# Mutating a nanobody against an archaeal transcriptional regulator

The target was an archaeal regulator of the BlaI/MecI/CopY family.

Target sequence: MFKNIGPLEREVLEILWSKKEATAREICTALEERGNRKAYSTIRTIMNRLVKKKVVSQRPDDNNRIYIYAPIYTKRELEKKIVHNLFGELLKRFEQSTISYLAEELSDNEEEIEKIKQKLAEMKNNV

Starting nanobody: QVQLVESGGGLVQPGRSLRLSCAASGYTFSNYYVAWYRQAPGKQRELVASIYIGGGTDYADSVKGRFTISRDNGKNTVYLQMNSLKPEDTAVYYCNVGRSRYWGQGTQVTVSS

In silico complex, binder last:
């Protein structure tokens, strides 16, 4: 199940996308170099959350001594999943307002607005 | 224990295509970040294309639109389709999984008229 990504979790993901793979120690060091020093235990907690959210993978290194973490998705893929989930929540909670706002922002033509509204209503079943 | 075997290289004319294959024993490729690298004589090894565990891909700017990395989980094989080859693509090509220290011998690609 895909869930929201917090600010520190996002910063860790940015490091992972840059490094492709990293240990928790390497992430801790990279955060410190960026001016955002965190305790190692905090980084381990963040890594466990990201693994549980299924956006980061965890595996032992070649020597079976430490864990190696990697992003499961590209940055673009993960952002698309986040947008998909948030849009679905908007449609679930505020369907009529969400559809009307988007359709009216995308067109000034009444016929086109109604076509867009219909398309957005159909998308509700896909989010 | 762990072996990476690259294949599919050869001598081809500019504008032609080649498909490289990467097989590994001891890995299940679907669980790993996998990438193709290349090394031209006298140069450092450079990242060419990568495929993430979730199936998304990234490419070096010099090969975008011409090269495609893919993975066949049924065959536990990663491929690099190289189209519109240029002399600048001449190099030994290597695949690697994650942060593995173990490299294969690579496969030579030579693009020359």
């Amino acid at each position: 199940m895909f869930k929201n990504i917090g600010p520190l979790e996002r910063e860790v993901l940015e490091i992972l996308w840059s490094k492709k793979e990293a240990t928790a120690r390497e992430i801790c060091t990279a955060l410190e170099e960026r001016g955002n020093r965190k305790a190692y235990s905090t980084i381990r907690t963040i890594m466990n959350r990201l693994v549980k959210k299924k956006v980061v993978s965890q595996r032992p290194d070649d020597n079976n001594r430490i864990y190696i973490y990697a992003p499961i998705y590209t940055k673009r893929e993960l952002e698309k999943k986040i947008v998909h989930n948030l849009f679905g929540e908007l449609l679930k909670r505020f369907e009529q307002s969400t559809i009307s706002y988007l359709a009216e922002e995308l067109s000034d033509n009444e016929e086109e607005i109604e076509k867009i509204k219909q398309k957005l209503a159909e998308m509700k079943n896909n989010v | 224990q762990v072996q990476l075997v690259e294949s599919g290289g050869g001598l081809v004319q500019p504008g032609r295509s080649l498909r490289l294959s990467c097989a590994a024993s001891g890995y299940t490729f679907s669980n790993y970040y996998v990438a193709w690298y290349r090394q031209a004589p006298g140069k450092q090894r450079e990242l060419v294309a990568s495929i993430y565990i979730g199936g998304g891909t990234d490419y070096a700017d010099s090969v975008k639109g011409r090269f495609t990395i893919s993975r066949d989980n049924g065959k536990n094989t990663v491929y690099l389709q190289m189209n519109s080859l240029k002399p600048e693509d001449t190099a030994v090509y290597y695949c690697n999984v994650g942060r593995s220290r173990y490299w294969g011998q690579g496969t030579q690609v030579t693009v020359s008229s």

Numbering is sequential along each chain and follows no antibody scheme. All structures and binding effects were computed, not measured.

The nanobody began with all three CDR loops on the target. In CDR1, Tyr32 rested on target Arg59, and Tyr33 on target Lys20. In CDR2, Tyr52 hydrogen-bonded to that lysine and lay against target Pro71, Tyr73 and Thr74. The backbones of Gly54 and Gly56 hydrogen-bonded to target Ile72 and Glu77, respectively. In CDR3, Arg99 formed a salt bridge with target Glu26, leaned on target Glu21 and Ile68, and made a backbone hydrogen bond to Glu21.

Each candidate was built from and compared with the reference, the best design up to that point.

## 1. Positions 52 and 99

The candidate carried arginine in place of Tyr52 and tyrosine in place of Arg99, the partners of target Lys20 and Glu26. It was predicted to bind far worse. No reliable pose emerged, perhaps because two anchoring side chains were lost together.

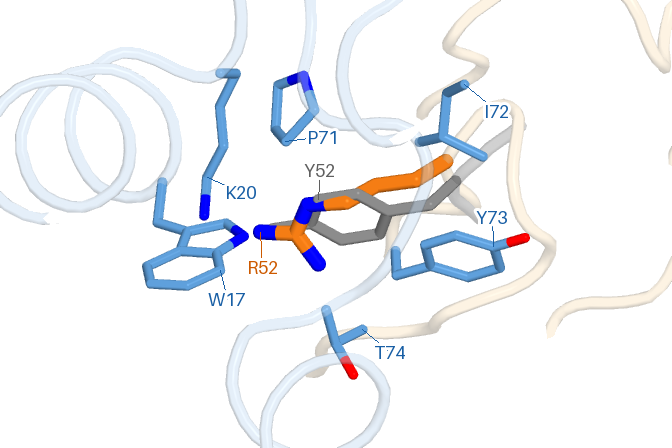
Arginine (orange) in place of Tyr52 (gray), overlaid on the earlier pose near target Lys20 and Tyr73 (blue). These views use one predicted model apiece and draw its polar contacts as dashes; some don't hold up in repeat predictions, and the text doesn't count them.

## 2. Positions 29 and 32

Leucine went in place of Phe29, which had no lasting target contact, and arginine in place of Tyr32, which rested on target Arg59. The pair was predicted to boost binding and became the reference. Arg32 still lay against Arg59 despite their like charges, and added a salt bridge to target Glu21. Leu29 stayed off the interface, and Gly56 lost its hydrogen bond. The new charge pair may have helped, though neither mutation was tested alone.

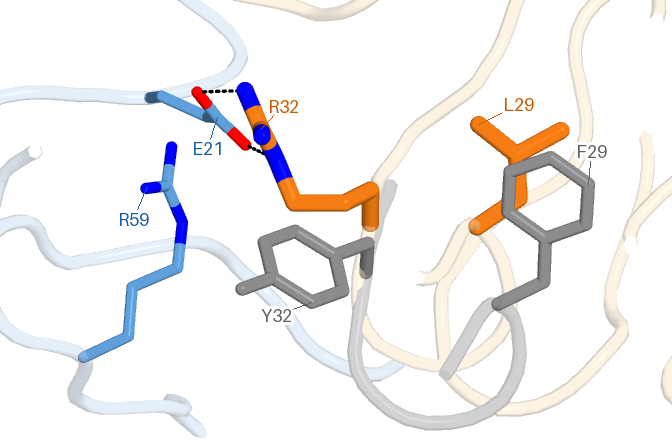
Arginine in place of Tyr32 and leucine in place of Phe29, with target Glu21 and Arg59.

## 3. Positions 32 and 34

Tyrosine in place of Arg32, the partner of target Glu21, came with threonine in place of Val34, which made no steady contact. Predicted binding was essentially unchanged, and the reference stood. Tyr32 touched target Arg59 without the salt bridge, and Thr34 stayed clear of the target. Either the bridge was worth little or threonine offset its loss.

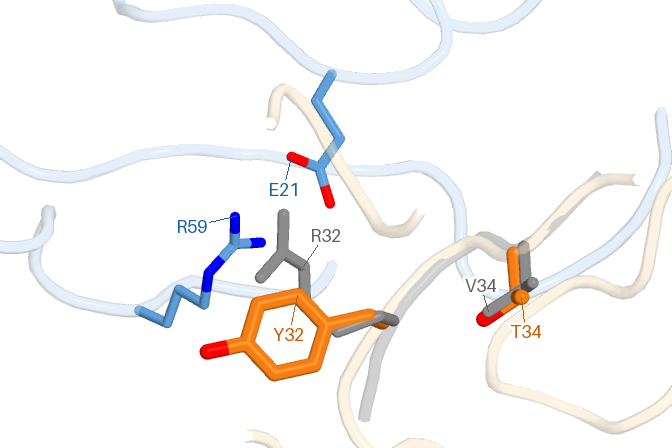
Tyrosine in place of Arg32 and threonine in place of Val34, with target Glu21 and Arg59.

## 4. Positions 56 and 99

The mutations were tyrosine in place of Gly56, which grazed target Thr74 and Glu77, and glutamate in place of Arg99, which paired with target Glu26. They were predicted to diminish binding sharply. Tyr56 met target Tyr73 and Glu77. Glu99 paired with target Arg59 but sat near target Glu21, so repulsion and the lost Glu26 bridge may have outweighed the gains.

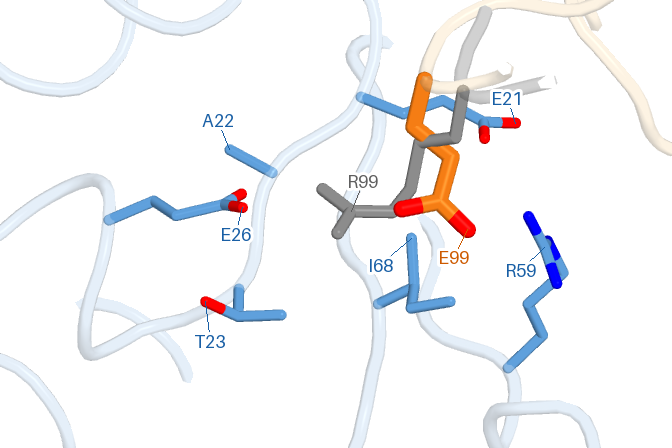
Glutamate in place of Arg99, with target Glu21, Glu26 and Arg59.

## 5. Positions 32 and 33

This candidate had tryptophan in place of Arg32, which contacted target Glu21 and Arg59, and histidine in place of Tyr33, which lay on target Lys20. Predicted binding was much worse. Both rings kept the packing partners, and CDR2 even gained contacts with target Ile72 and Glu77. The missing Glu21 bridge or the smaller ring at 33 may have mattered, but the contacts did not explain so large a loss.

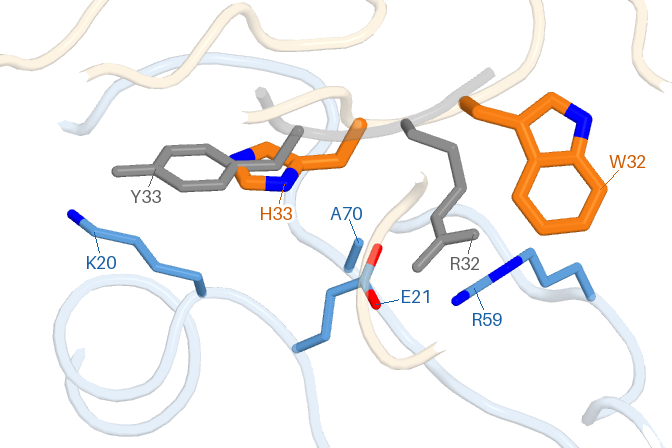
Tryptophan in place of Arg32 and histidine in place of Tyr33, with target Lys20, Glu21 and Arg59.

## 6. Positions 32 and 52

Glutamate in place of Arg32 and phenylalanine in place of Tyr52 altered the partners of target Glu21 and Lys20. The candidate was predicted to bind far worse, and its placement was uncertain. Phenylalanine lacks tyrosine's hydrogen-bonding hydroxyl, and glutamate could repel Glu21, so either might have been responsible.

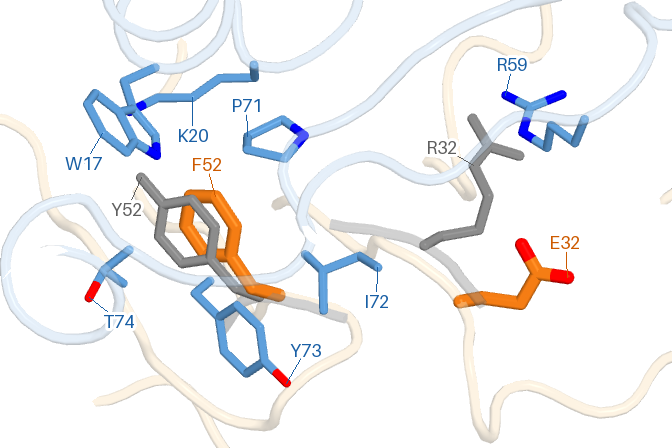
Phenylalanine in place of Tyr52 and glutamate in place of Arg32, with target Lys20, Arg59 and Tyr73.

## 7. Positions 57 and 58

Histidine went in place of Thr57 and proline in place of Asp58, two residues that only brushed target Thr74. The change was predicted to diminish binding greatly and left no dependable pose. Proline restricts the backbone and may have distorted the end of CDR2.

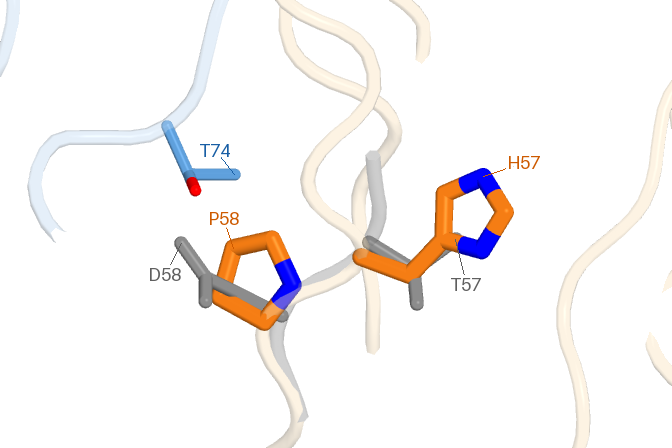
Histidine in place of Thr57 and proline in place of Asp58, overlaid on the earlier pose near target Thr74.

## 8. Positions 55 and 56

Arginine in place of Gly55, which had no stable contact, accompanied tyrosine in place of Gly56, which skimmed target Thr74 and Glu77. This nanobody was predicted to bind much worse and could not be placed reliably. The loop may need glycine's small size or flexibility.

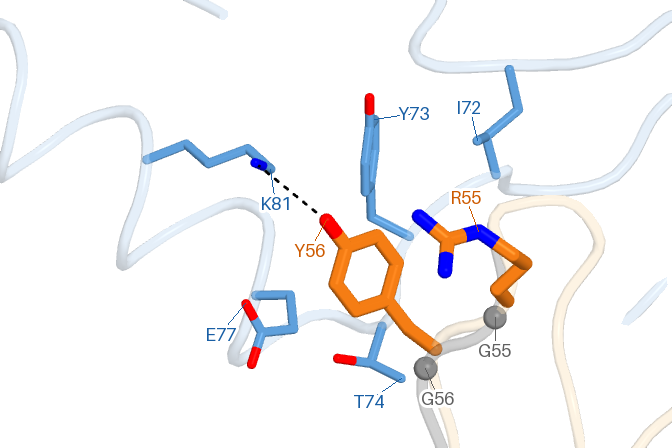
Tyrosine in place of Gly56 and arginine in place of Gly55, with target Tyr73, Thr74 and Glu77.

## 9. Positions 52 and 99

Aspartate in place of Tyr52 and methionine in place of Arg99 changed the side chains facing target Lys20 and Glu26. Binding was predicted to be far worse. The nanobody sat differently, with Asp52 on target Ile72 and Met99 on target Glu77, Lys80 and Lys81. The original orientation probably relied on the ring, the positive charge or both.

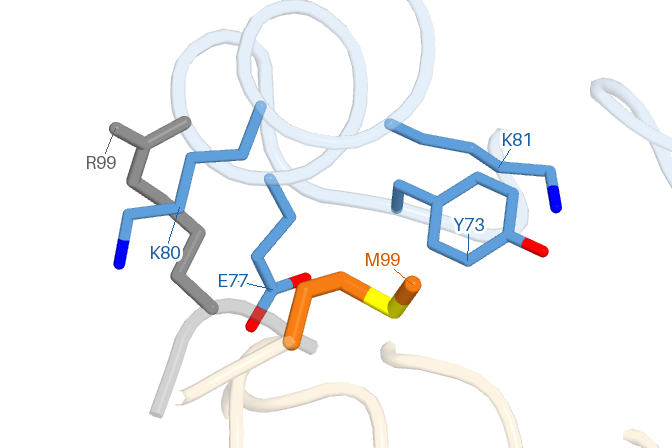
Methionine in place of Arg99 near target Glu77, Lys80 and Lys81, with the old binder overlaid on the new pose.

## 10. Positions 52 and 99

Next came histidine in place of Tyr52, which lay along target Pro71, Tyr73 and Thr74, and alanine in place of Arg99, which reached target Glu26. These were predicted to diminish binding severely, and no convincing pose formed. The shorter side chains plausibly fell short of their partners.

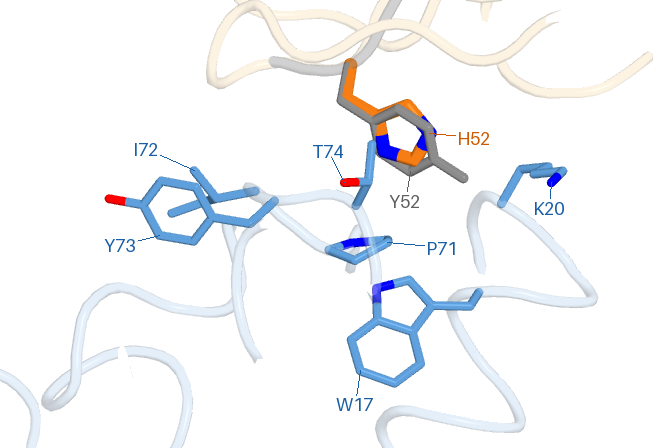
Histidine in place of Tyr52, with target Lys20, Pro71 and Tyr73.

## 11. Positions 98 and 99

Tyrosine went in place of Gly98, which grazed target Lys19 through Glu21, and serine in place of Arg99, the partner of target Glu26. The candidate was predicted to bind worse. Tyr98 leaned on Glu21 and hydrogen-bonded to Glu26, while Ser99 hardly reached Glu21. The salt bridges from binder positions 32 and 99 both disappeared, and added CDR2 contacts apparently could not compensate.

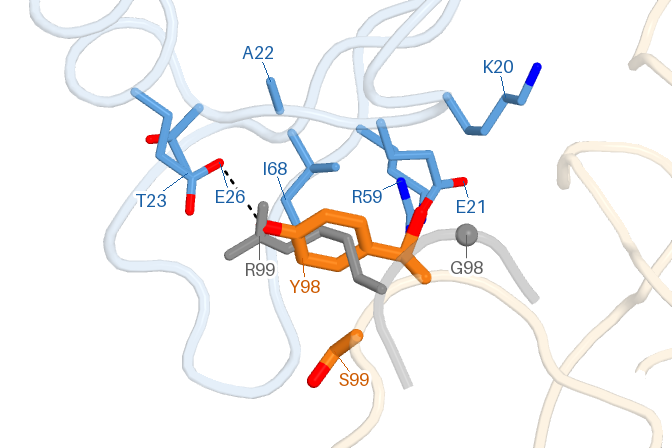
Tyrosine in place of Gly98 and serine in place of Arg99, with target Glu21 and Glu26.

## 12. Positions 52 and 56

Tryptophan in place of Tyr52, which bonded to target Lys20, was paired with histidine in place of Gly56, which brushed target Thr74 and Glu77. Much worse binding was predicted, with no trustworthy pose. The added bulk may have crowded CDR2 while sacrificing tyrosine's hydrogen bond.

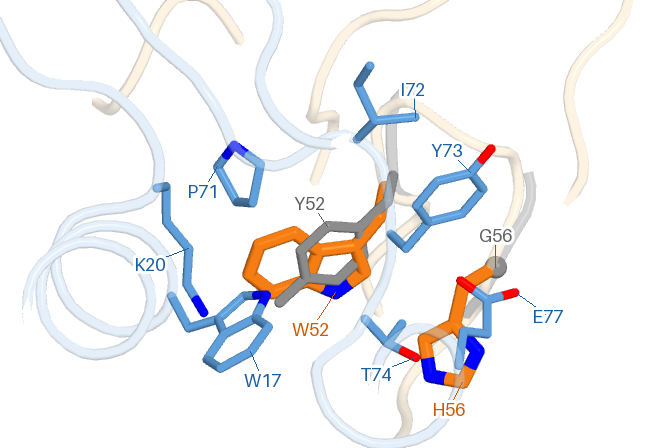
Tryptophan in place of Tyr52 and histidine in place of Gly56, overlaid on the earlier pose near target Lys20, Tyr73 and Glu77.

## 13. Positions 32 and 58

The candidate had tyrosine in place of Arg32, which bridged to target Glu21, and asparagine in place of Asp58, which grazed target Thr74. The pair was predicted to diminish binding. Tyr32 kept only target Arg59 and Asn58 still grazed Thr74, although CDR2 gained contacts elsewhere. Since Tyr32 was tolerated in candidate 3, losing the charge at 58 may have contributed.

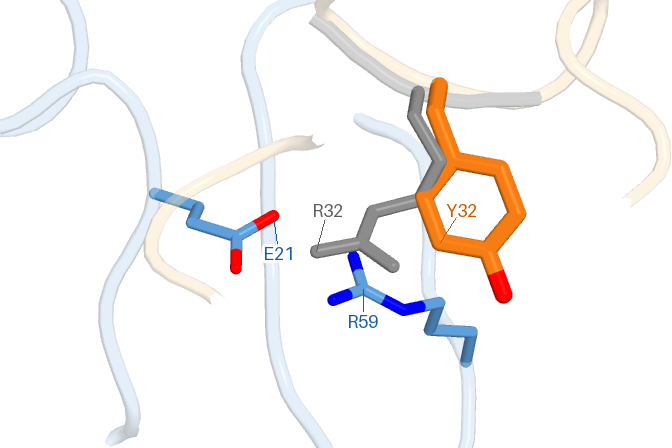
Tyrosine in place of Arg32, with target Glu21 and Arg59.

## 14. Positions 54 and 99

Arginine went in place of Gly54, whose backbone bonded to that of target Ile72, and lysine in place of Arg99, which paired with target Glu26. Binding was predicted to diminish steeply, and the pose was unresolved. A side chain at 54 may have blocked the close backbone approach, or lysine may have been a poor substitute despite its charge.

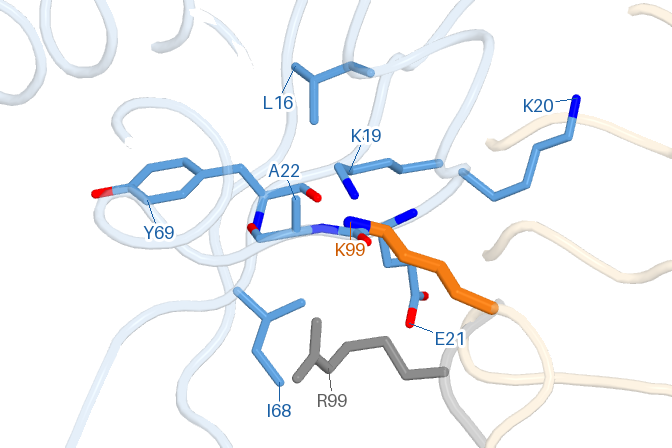
Lysine in place of Arg99, overlaid on the earlier pose near target Glu21 and Ile68.

## 15. Positions 98 and 99

Alanine in place of Gly98, which skimmed target Lys19 through Glu21, came with valine in place of Arg99, which contacted target Glu21, Glu26 and Ile68. This version was predicted to bind worse. Ala98 settled against target Lys20 and Glu21, but Val99 kept only Glu21. Small nonpolar contacts seemingly could not replace arginine's reach and charge.

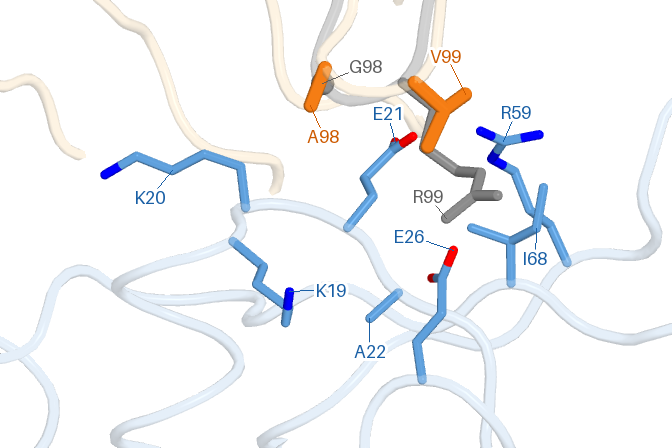
Valine in place of Arg99 and alanine in place of Gly98, with target Lys20, Glu21 and Glu26.

## 16. Positions 33 and 58

Tryptophan went in place of Tyr33, which lay on target Lys20, and glutamate in place of Asp58, which grazed target Thr74. The mutations were predicted to boost binding and were kept. Trp33 stayed on Lys20, Glu58 now rested against Thr74, and Tyr52 added contact with target Ile72. A broader ring along the lysine's carbon chain and a longer acid may each have improved the fit, though their effects were not separated.

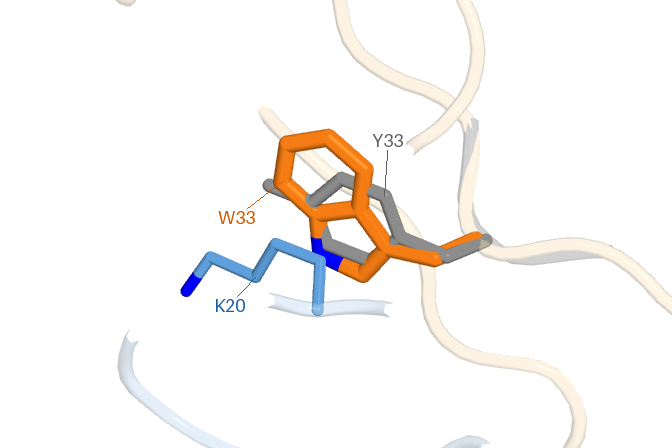
Tryptophan in place of Tyr33, with target Lys20.

## The resulting design

Candidate 16 was the best overall and was predicted to bind far better than the start. It carried Leu29, Arg32, Trp33 and Glu58.

Final sequence: QVQLVESGGGLVQPGRSLRLSCAASGYTLSNRWVAWYRQAPGKQRELVASIYIGGGTEYADSVKGRFTISRDNGKNTVYLQMNSLKPEDTAVYYCNVGRSRYWGQGTQVTVSS

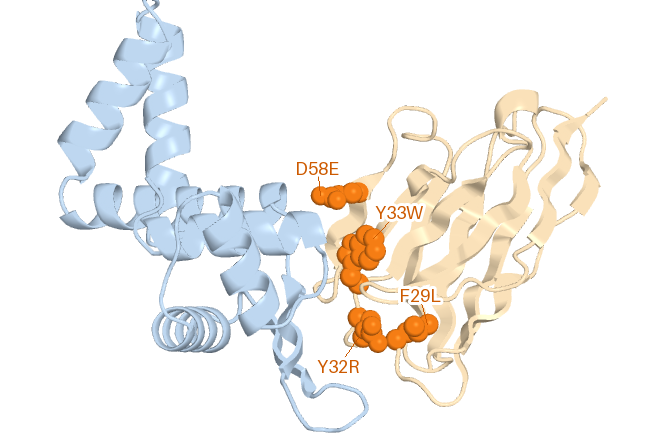
The final complex, with the target pale blue, the nanobody pale orange and the side chains changed from the start as orange spheres.

## What this target wants

The predictions favored keeping binder Tyr52, which hydrogen-bonded to target Lys20 and covered target Pro71 through Thr74, and binder Arg99, whose long, positive side chain reached target Glu26. Every candidate that replaced either fared worse, though each carried two mutations. Glycines at 54 through 56 were also favored, with Gly54 pairing its backbone with target Ile72.

The predicted gains came with a positive residue at 32 facing target Glu21, introduced alongside Leu29, and with a large aromatic at 33 over target Lys20, introduced alongside a longer acid at 58 reaching target Thr74. The predictions disfavored designs with acids near target Glu21, bulky residues in the CDR2 glycine run, or histidine and proline at 57 and 58. Extra contacts elsewhere never made up for losing binder Arg99.